# A nanobody on the helical face of an RNA ligase

One aspartate stood out on a helix of the target, an RNA ligase: it carried a negative charge right beside a patch of tyrosine and methionine side chains. The starting design, a 121-residue nanobody, reached toward it with both CDR1 and CDR3. Every structure and outcome described here came from computation, and no binding was tested in the laboratory.

Target sequence: MVERVGRCDPVGDRKRIEAMKIKDASAEQSKKTGGMVALYPRRQDLENLVIDDPKAEPIDDLHMTVIFLGEDVTGQDPTELISQLDYMAQNYQPIEAKVFAHAAFNPTGDEPCAVYLVGDNIDIVDFYQDMKKFVEDRYPGSKEQHPVYTPHITAGYGIPISKLQFTGEITLERIGLRWQGEEHDWDL

Starting nanobody: QVQLQESGGGLVQPGGSLRLSCAASGRISSSSVMSWFRQAPGKEREFVAVAPGRNRKAFYADSVQGRFTVSRDDAKNTVYLQMNSLKPEDTAVYYCAIRPHLDLYSEDYYWGQGTQVTVSS

The predicted pose of the binder on its target:
């Protein structure tokens, strides 16, 4: 059965909810022709976030997207991006953050998603802004992402937010580049 | 675009202290590179101190090592230069400079207007 990929977007941004459909599926597209930059919680935090449900994201797919690089990065050269991410890893420490709430993105859409809202550390915003500034003139597909950044971790598509239980501290300790199925990772 | 305003300069006697401030008009990343430079009359602008962003490892010119301390308050978008044991040769216009985002391939700084420090009897 071909599952339709839903969008995750803050409630109340109707245009962005519909436009974000592709961006919330960025990890799946990055396994094919697309690209994304993400931050990953340490393993023990992922174990608190994973949901035992067939529709939930597998533990290895749980991530916090920072930058979507577009659906198709064919012909683009990731060399400068890889070097920049290595530089970022040398300049950032692990980000002590908090899952402070749960939300339903696209609640009126075809495939709503349940998300953990992440915050409580300005370093998330700084990491996003550093990456956004770097990619916006170098990787044109990055202009397809939602203009308002709402840090979140998608727990699953088509599951109710009542299945999400965890709130509390998490540590974002790893940068990942997913680029046409290639994986590049850096410890913070 | 970030705009910078230095303050805290003035006239001080040798051995005295001053604290310079640099207020940024836009948000700066906690990982941004912040530097202080100075320019004495008839001389080229020279490096004084750097407080690299997240690492926060300060580095100082030999001529000010042990006398000057750089710090930053990211909540106020402000960086500071504490200058102790001032000498006449520290007389200069002091500039702050910020690279507000981490970018391995850019060396561009945004510069403030400068603040005058005069060390004299």
């Amino acid at each position: 059965m071909v599952e339709r990929v839903g969008r995750c977007d803050p409630v109340g941004d109707r245009k962005r909810i519909e436009a974000m459909k592709i961006k919330d599926a960025s990890a799946e597209q990055s396994k094919k022709t697309g690209g994304m930059v993400a931050l990953y919680p340490r393993r023990q935090d992922l174990e608190n976030l994973v949901i035992d449900d067939p529709k939930a994201e597998p533990i290895d797919d749980l991530h916090m997207t920072v930058i979507f690089l577009g659906e198709d990065v064919t012909g683009q050269d990731p060399t400068e991006l890889i070097s920049q991410l290595d530089y970022m890893a040398q300049n950032y420490q692990p980000i002590e953050a908090k899952v402070f709430a749960h939300a339903a993105f696209n609640p009126t859409g075809d495939e709503p998603c349940a998300v953990y809202l992440v915050g409580d550390n300005i370093d998330i915003v700084d990491f996003y802004q550093d990456m956004k500034k770097f990619v916006e003139d170098r990787y044109p597909g990055s202009k397809e992402q939602h203009p308002v950044y709402t840090p979140h971790i998608t727990a699953g598509y088509g599951i109710p937010i009542s299945k999400l239980q965890f709130t509390g501290e998490i540590t974002l300790e790893r940068i990942g580049l997913r680029w046409q199925g290639e994986e590049h990772d850096w410890d913070l | 675009q970030v705009q910078l305003q230095e303050s805290g300069g003035g006239l001080v006697q040798p051995g005295g202290s001053l604290r310079l401030s640099c207020a940024a008009s836009g948000r700066i990343s906690s990982s941004s590179v912040m530097s202080w430079f100075r320019q004495a009359p008839g001389k080229e602008r020279e490096f004084v101190a750097v407080a690299p962003g997240r690492n926060r490892k300060a580095f100082y010119a030999d001529s000010v090592q042990g006398r000057f301390t750089v710090s930053r308050d990211d909540a106020k978008n402000t960086v500071y230069l504490q200058m102790n044991s001032l000498k006449p040769e520290d007389t200069a216009v002091y500039y702050c400079a910020i690279r507000p985002h981490l970018d391995l391939y850019s060396e561009d700084y945004y510069w403030g207007q400068g603040t005058q420090v005069t060390v004299s009897s």

Residues are numbered sequentially along each chain, with no antibody numbering scheme. That aspartate was the target's D130, and the neighbouring patch comprised Y87, M88 and Y92. Each round mutated the best design so far and was judged against it.

## CDR3 and the patch beside D130

Round 1 combined S29N/H101E/L102T/Y105H and scored far below the starting design. The binder's S29 and H101 had hydrogen-bonded to the target's D130, L102 had nestled against its Y87, M88 and Y92, and Y105 had rested on its E80 and F134. The variant had no reliable pose. A glutamate near D130 and a loss of hydrophobic surface were both plausible causes, but the mutations could not be separated.

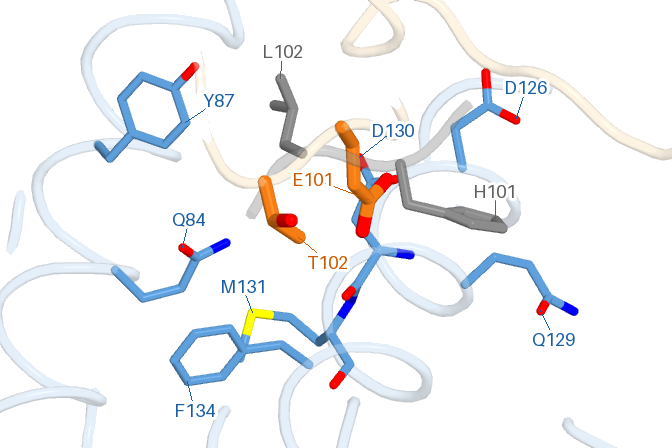
L102T and H101E laid onto the earlier pose near target Y87, D130 and F134, with old side chains gray, new ones orange and target residues blue. Throughout, dashed lines are the polar contacts of just the one model drawn; only those that persist from model to model count as bonds in the text.

In round 2, L102D alone also scored far below the start. Besides packing into the patch, this CDR3 leucine had made backbone hydrogen bonds to the target's Q84 and D130. With aspartate, the binder could not be placed with confidence. Burying a charge among nonpolar groups is costly, and the like charge on D130 probably added to the penalty.

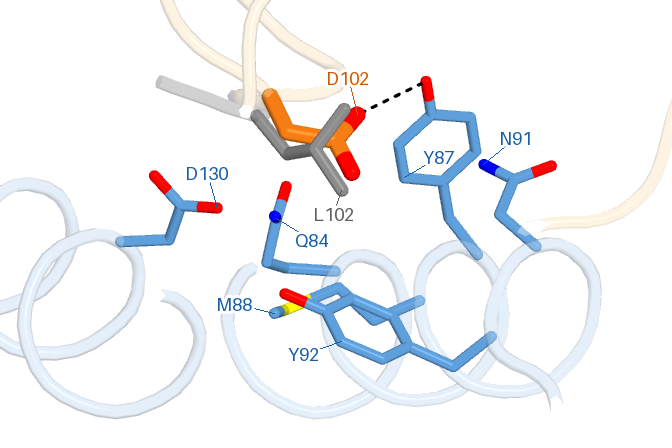
L102D among target Y87, M88, Y92 and D130.

## The loop around N91 and its neighbours

Round 3 introduced K57R/R99K/H101Y/D108Y, which scored above the start and became the best design so far. In CDR2, K57 had made no lasting contact, whereas R57 hydrogen-bonded to the backbone of the target's A89, Q90, N91 and Y92 and lay against N91 and Q93. Arginine's broad guanidinium group is well suited to reaching several carbonyls at the end of a helix. The binder's R56 also gained packing on the target's Y92.

In CDR3, Y101 kept the histidine's contact with the target's K133 but gave up its hydrogen bond to D130, while positions 99 and 108 had no stable contacts before or after. R57 was the likeliest contributor, though no mutation was isolated, and all four were carried forward.

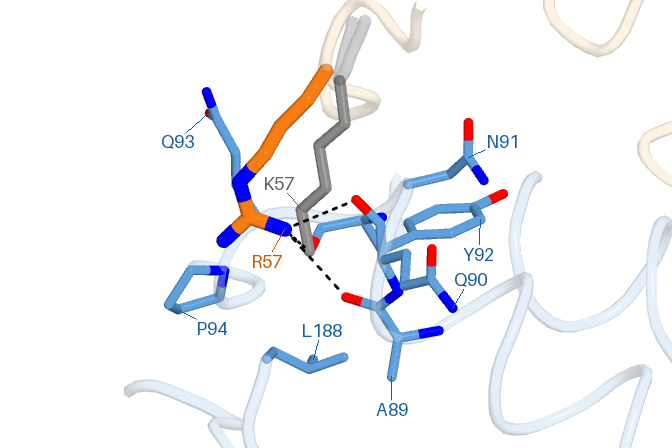
K57R beside target A89 to Q93, with the old binder laid onto the new pose.

With L102Q, round 4 scored far below the best design so far. The leucine's packing on the target's Y87, M88 and Y92 gave way to an uncertain pose. Glutamine is neutral, so charge alone could not account for the trouble at this position; the patch seemed to need a nonpolar partner.

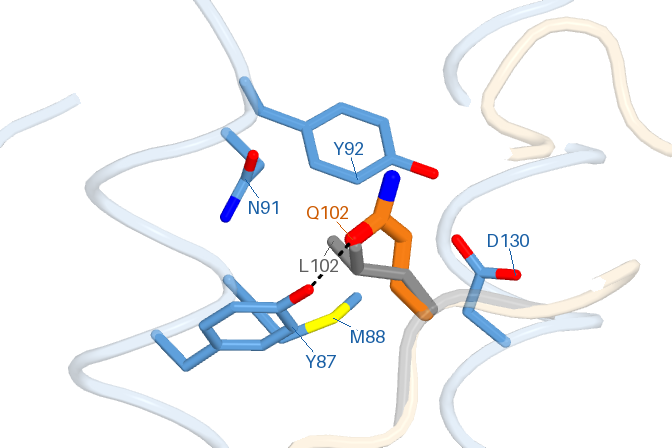
L102Q next to target Y87, M88, Y92 and D130.

N55F, in round 5, scored below the best design so far. This CDR2 asparagine had hydrogen-bonded to the backbone of the target's Q93 and touched D123. Phenylalanine still leaned on the target's Y92 and Q93 but lost those other interactions, and the binder's R57 lost its bond to Q90. An exposed stretch of backbone probably suited a small polar side chain better than a ring.

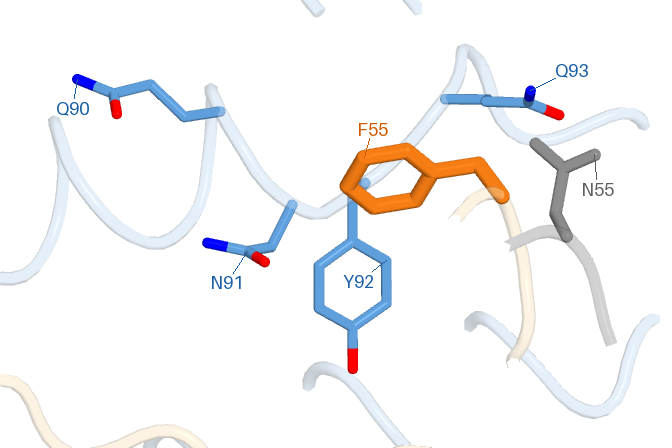
N55F near target Y92 and Q93, with the old binder laid onto the new pose.

Round 6 tried S31H/N55L/R57Y/Y101W, and the set scored below the best design so far. In CDR1, H31 gained a hydrogen bond to the backbone of the target's N91, and W101 sat on the target's K133 much as tyrosine had. However, L55 lacked the asparagine's hydrogen bonds, Y57 found no stable partner, and the binder's R56 lost its salt bridge to the target's D130. The weakened polar network of CDR2 may have outweighed the new bond.

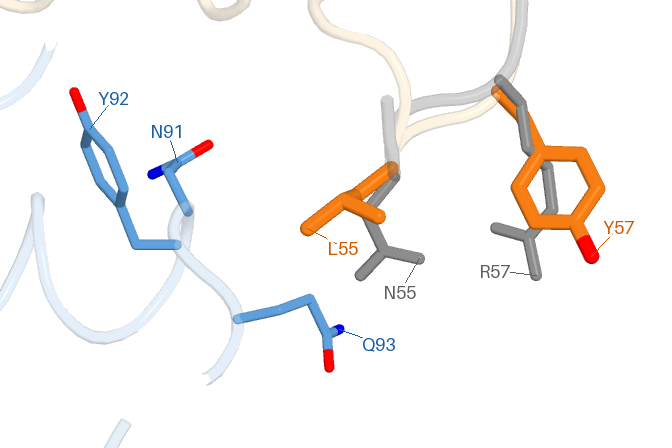
N55L and R57Y near target N91, Y92 and Q93, with the old binder laid onto the new pose.

## The charged residues D130 and R138

The mutations of round 7, S29F/S30D/R56I/S106A, scored far below the best design so far, and no dependable pose emerged. The binder's S29 and S106 had by then no firm contacts, and S30 only grazed the target's I122 and D126. R56I removed the arginine that paired with the target's D130, while S30D put an acid near its D126. Either could have hurt on this acidic helix.

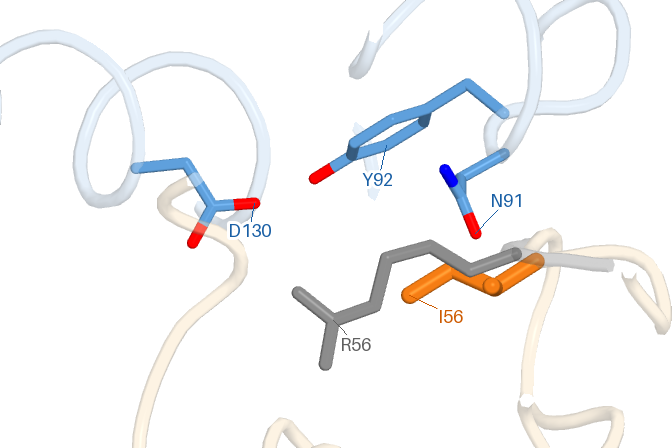
R56I beside target N91, Y92 and D130.

Round 8 made the single mutation D103W, which scored far below the best design so far. In CDR3, D103 had lain against the target's F134 and formed a salt bridge with its R138. Tryptophan offered bulk without the charge, and the prediction settled on no clear arrangement.

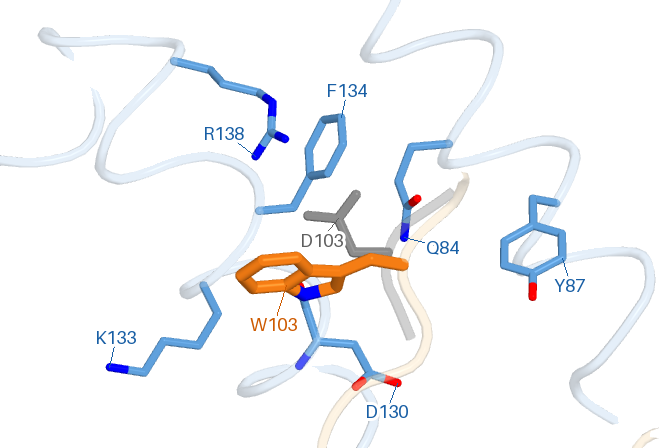
D103W near target K133, F134 and R138.

D103P followed in round 9 and likewise scored far below, again without a trustworthy pose. Proline is much smaller than tryptophan and restricts the backbone, so each could have caused its own problem. Both removed the carboxylate facing the target's R138, however, which made the lost salt bridge the simplest shared explanation.

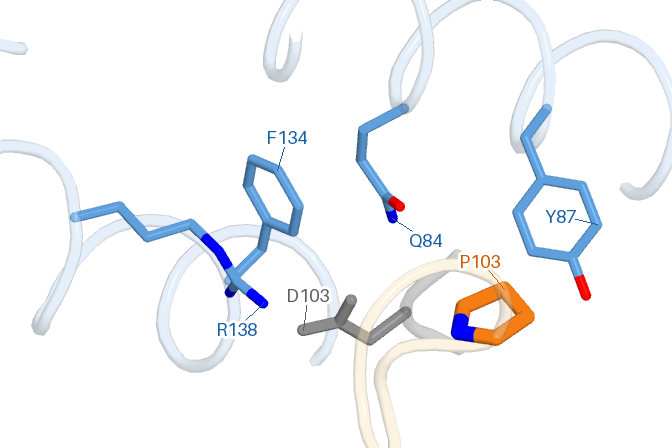
D103P laid onto the earlier pose near target F134 and R138.

## Around D126, Y87 and Q90

In round 10, S31N scored above the best design so far and was kept. The CDR1 serine had merely brushed the target's D126, Q129 and D130. Asparagine packed against D126 and hydrogen-bonded to its backbone and to D130. Its extra reach and amide group appeared to suit this polar surface.

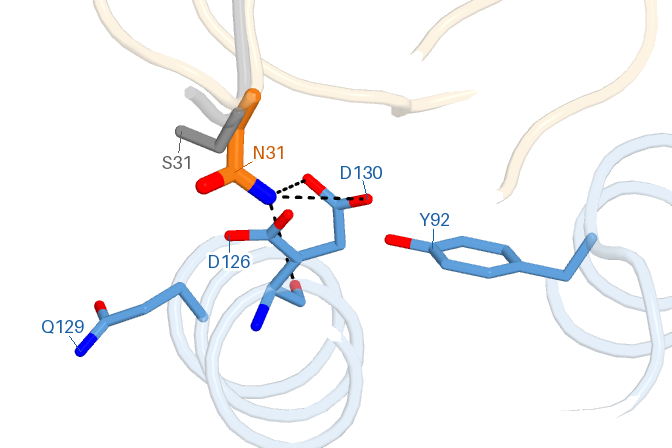
S31N beside target D126, Q129 and D130.

L102I was the mutation in round 11, and it scored below the new best design. Isoleucine preserved the backbone bonds to the target's Q84 and D130 and the packing on Y87 and M88, but no longer reached Y92. The binder's S30 and N31 also lost hydrogen bonds to the target's D126. Staying hydrophobic seemed to preserve the pose, while branching closer to the backbone probably spoiled the fit.

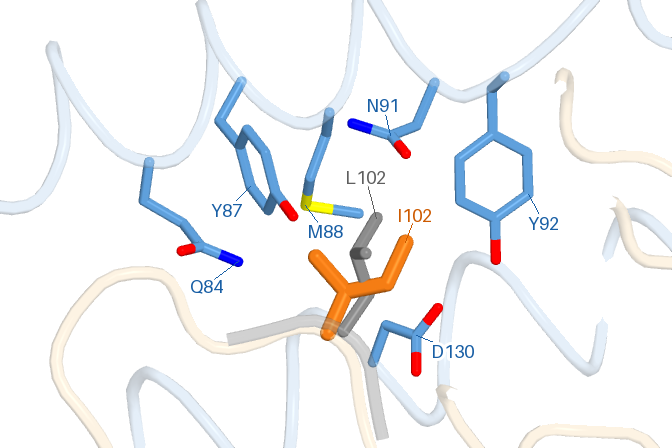
L102I among target Y87, M88, N91 and Y92.

Round 12 tested F59L, which scored above the best design so far and replaced it. The CDR2 phenylalanine had hardly met the target's Q90, whereas leucine packed on both Q90 and N91, perhaps because a smaller, more flexible side chain could settle closer. The gain came even though the binder's S30 and N31 lost their hydrogen bonds to the target's D126 and D130, a reason not to lean too heavily on those bonds when explaining earlier rounds.

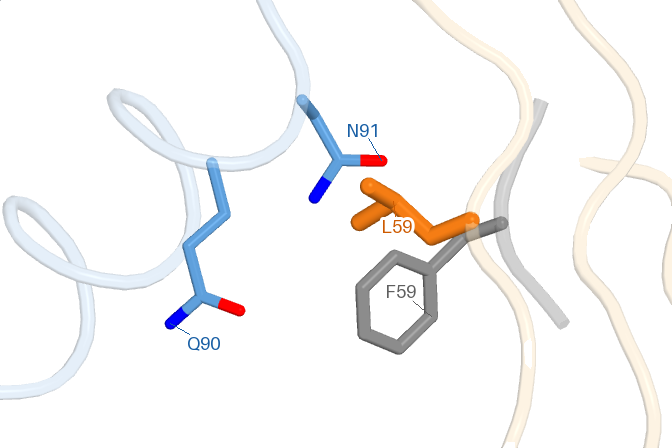
F59L beside target Q90 and N91.

## CDR2 and the rim of the interface

Y109D, in round 13, scored about level with the best design so far and was not adopted. Neither side chain at this CDR3 position made stable contact with the target, which probably explains why so large a chemical change mattered so little.

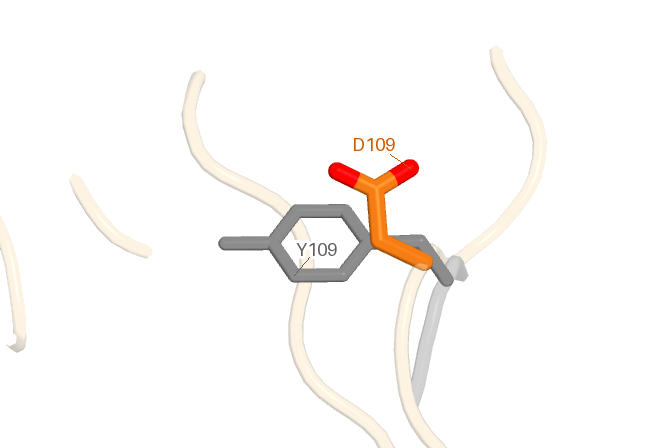
Y109D, with no target residue close enough to be drawn.

For round 14 the mutation was R57L, and it scored far below the best design so far. Arginine's bonds to the target backbone from A89 to Y92 vanished, and leucine made no lasting contact in their place. The binder also appeared to shift: its R27 gained a salt bridge to the target's D126 as its R54 lost one. This single mutation suggested that R57 helped hold the whole pose.

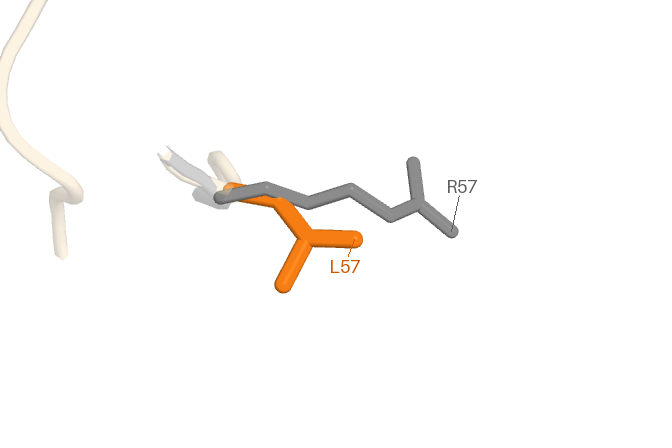
R57L, with the old binder laid onto the new pose and no target residue close enough to be drawn.

Round 15 combined S29D/S32D/L59F/Y109D and scored below the best design so far. None of the new aspartates engaged the target, and restoring F59 gave up the packing on its N91. New contacts from the binder's R54 and N55 to the target's D123 evidently did not compensate. The result agreed with round 12, although the added negative charge near an acidic surface may also have contributed.

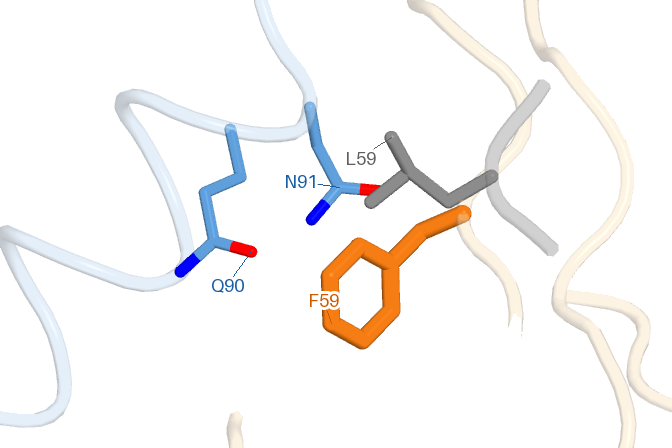
L59F beside target Q90 and N91.

In round 16, Y105F scored on a par with the best design so far, so tyrosine stayed. The CDR3 ring still packed on the target's E80 and F134, and simple contact with S83 replaced the hydrogen bond to it. The hydroxyl therefore seemed dispensable.

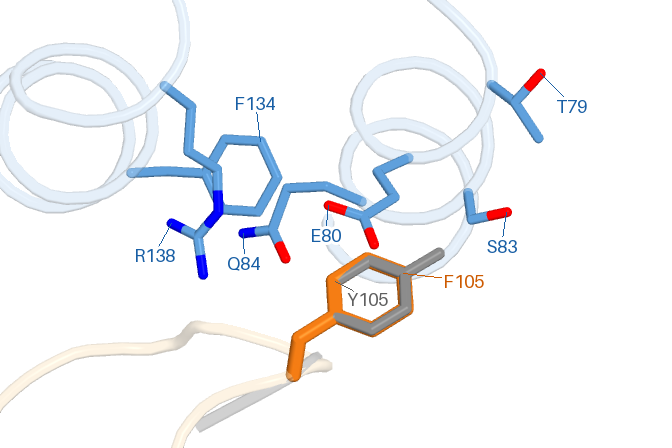
Y105F among target E80, S83 and F134.

## What the target wants from a binder

The best design overall came from round 12 and carried S31N/K57R/F59L/R99K/H101Y/D108Y. It scored far above the start, with a confidently predicted interface.

Final nanobody: QVQLQESGGGLVQPGGSLRLSCAASGRISSNSVMSWFRQAPGKEREFVAVAPGRNRRALYADSVQGRFTVSRDDAKNTVYLQMNSLKPEDTAVYYCAIKPYLDLYSEYYYWGQGTQVTVSS

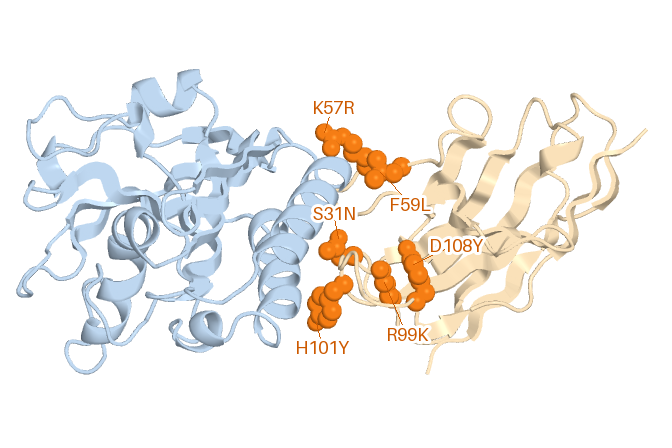
The whole final complex, with the target pale blue, the binder pale orange and side chains that differ from the start as orange spheres.

The predictions favored three anchors on the binder: leucine at 102 in the target's Y87, M88 and Y92 patch, aspartate at 103 opposite its R138, and arginine at 57 along its backbone from A89 to Y92. Around these, they favored asparagine at 55 for the target's Q93 backbone, asparagine at 31 beside its D126, and leucine at 59 against its Q90 and N91. The binder's R54 and R56 paired with the target's D126 and D130 in the final model, though neither was tested alone. Either tyrosine or phenylalanine served at binder position 105, and position 109 tolerated an acid.

The predictions disfavored polar side chains at binder position 102, where even isoleucine fell short, along with tryptophan or proline at 103 and hydrophobic replacements at 55 or 57. New acids near the target's D126 and D130 also appeared only in designs that scored lower, though mostly alongside other mutations.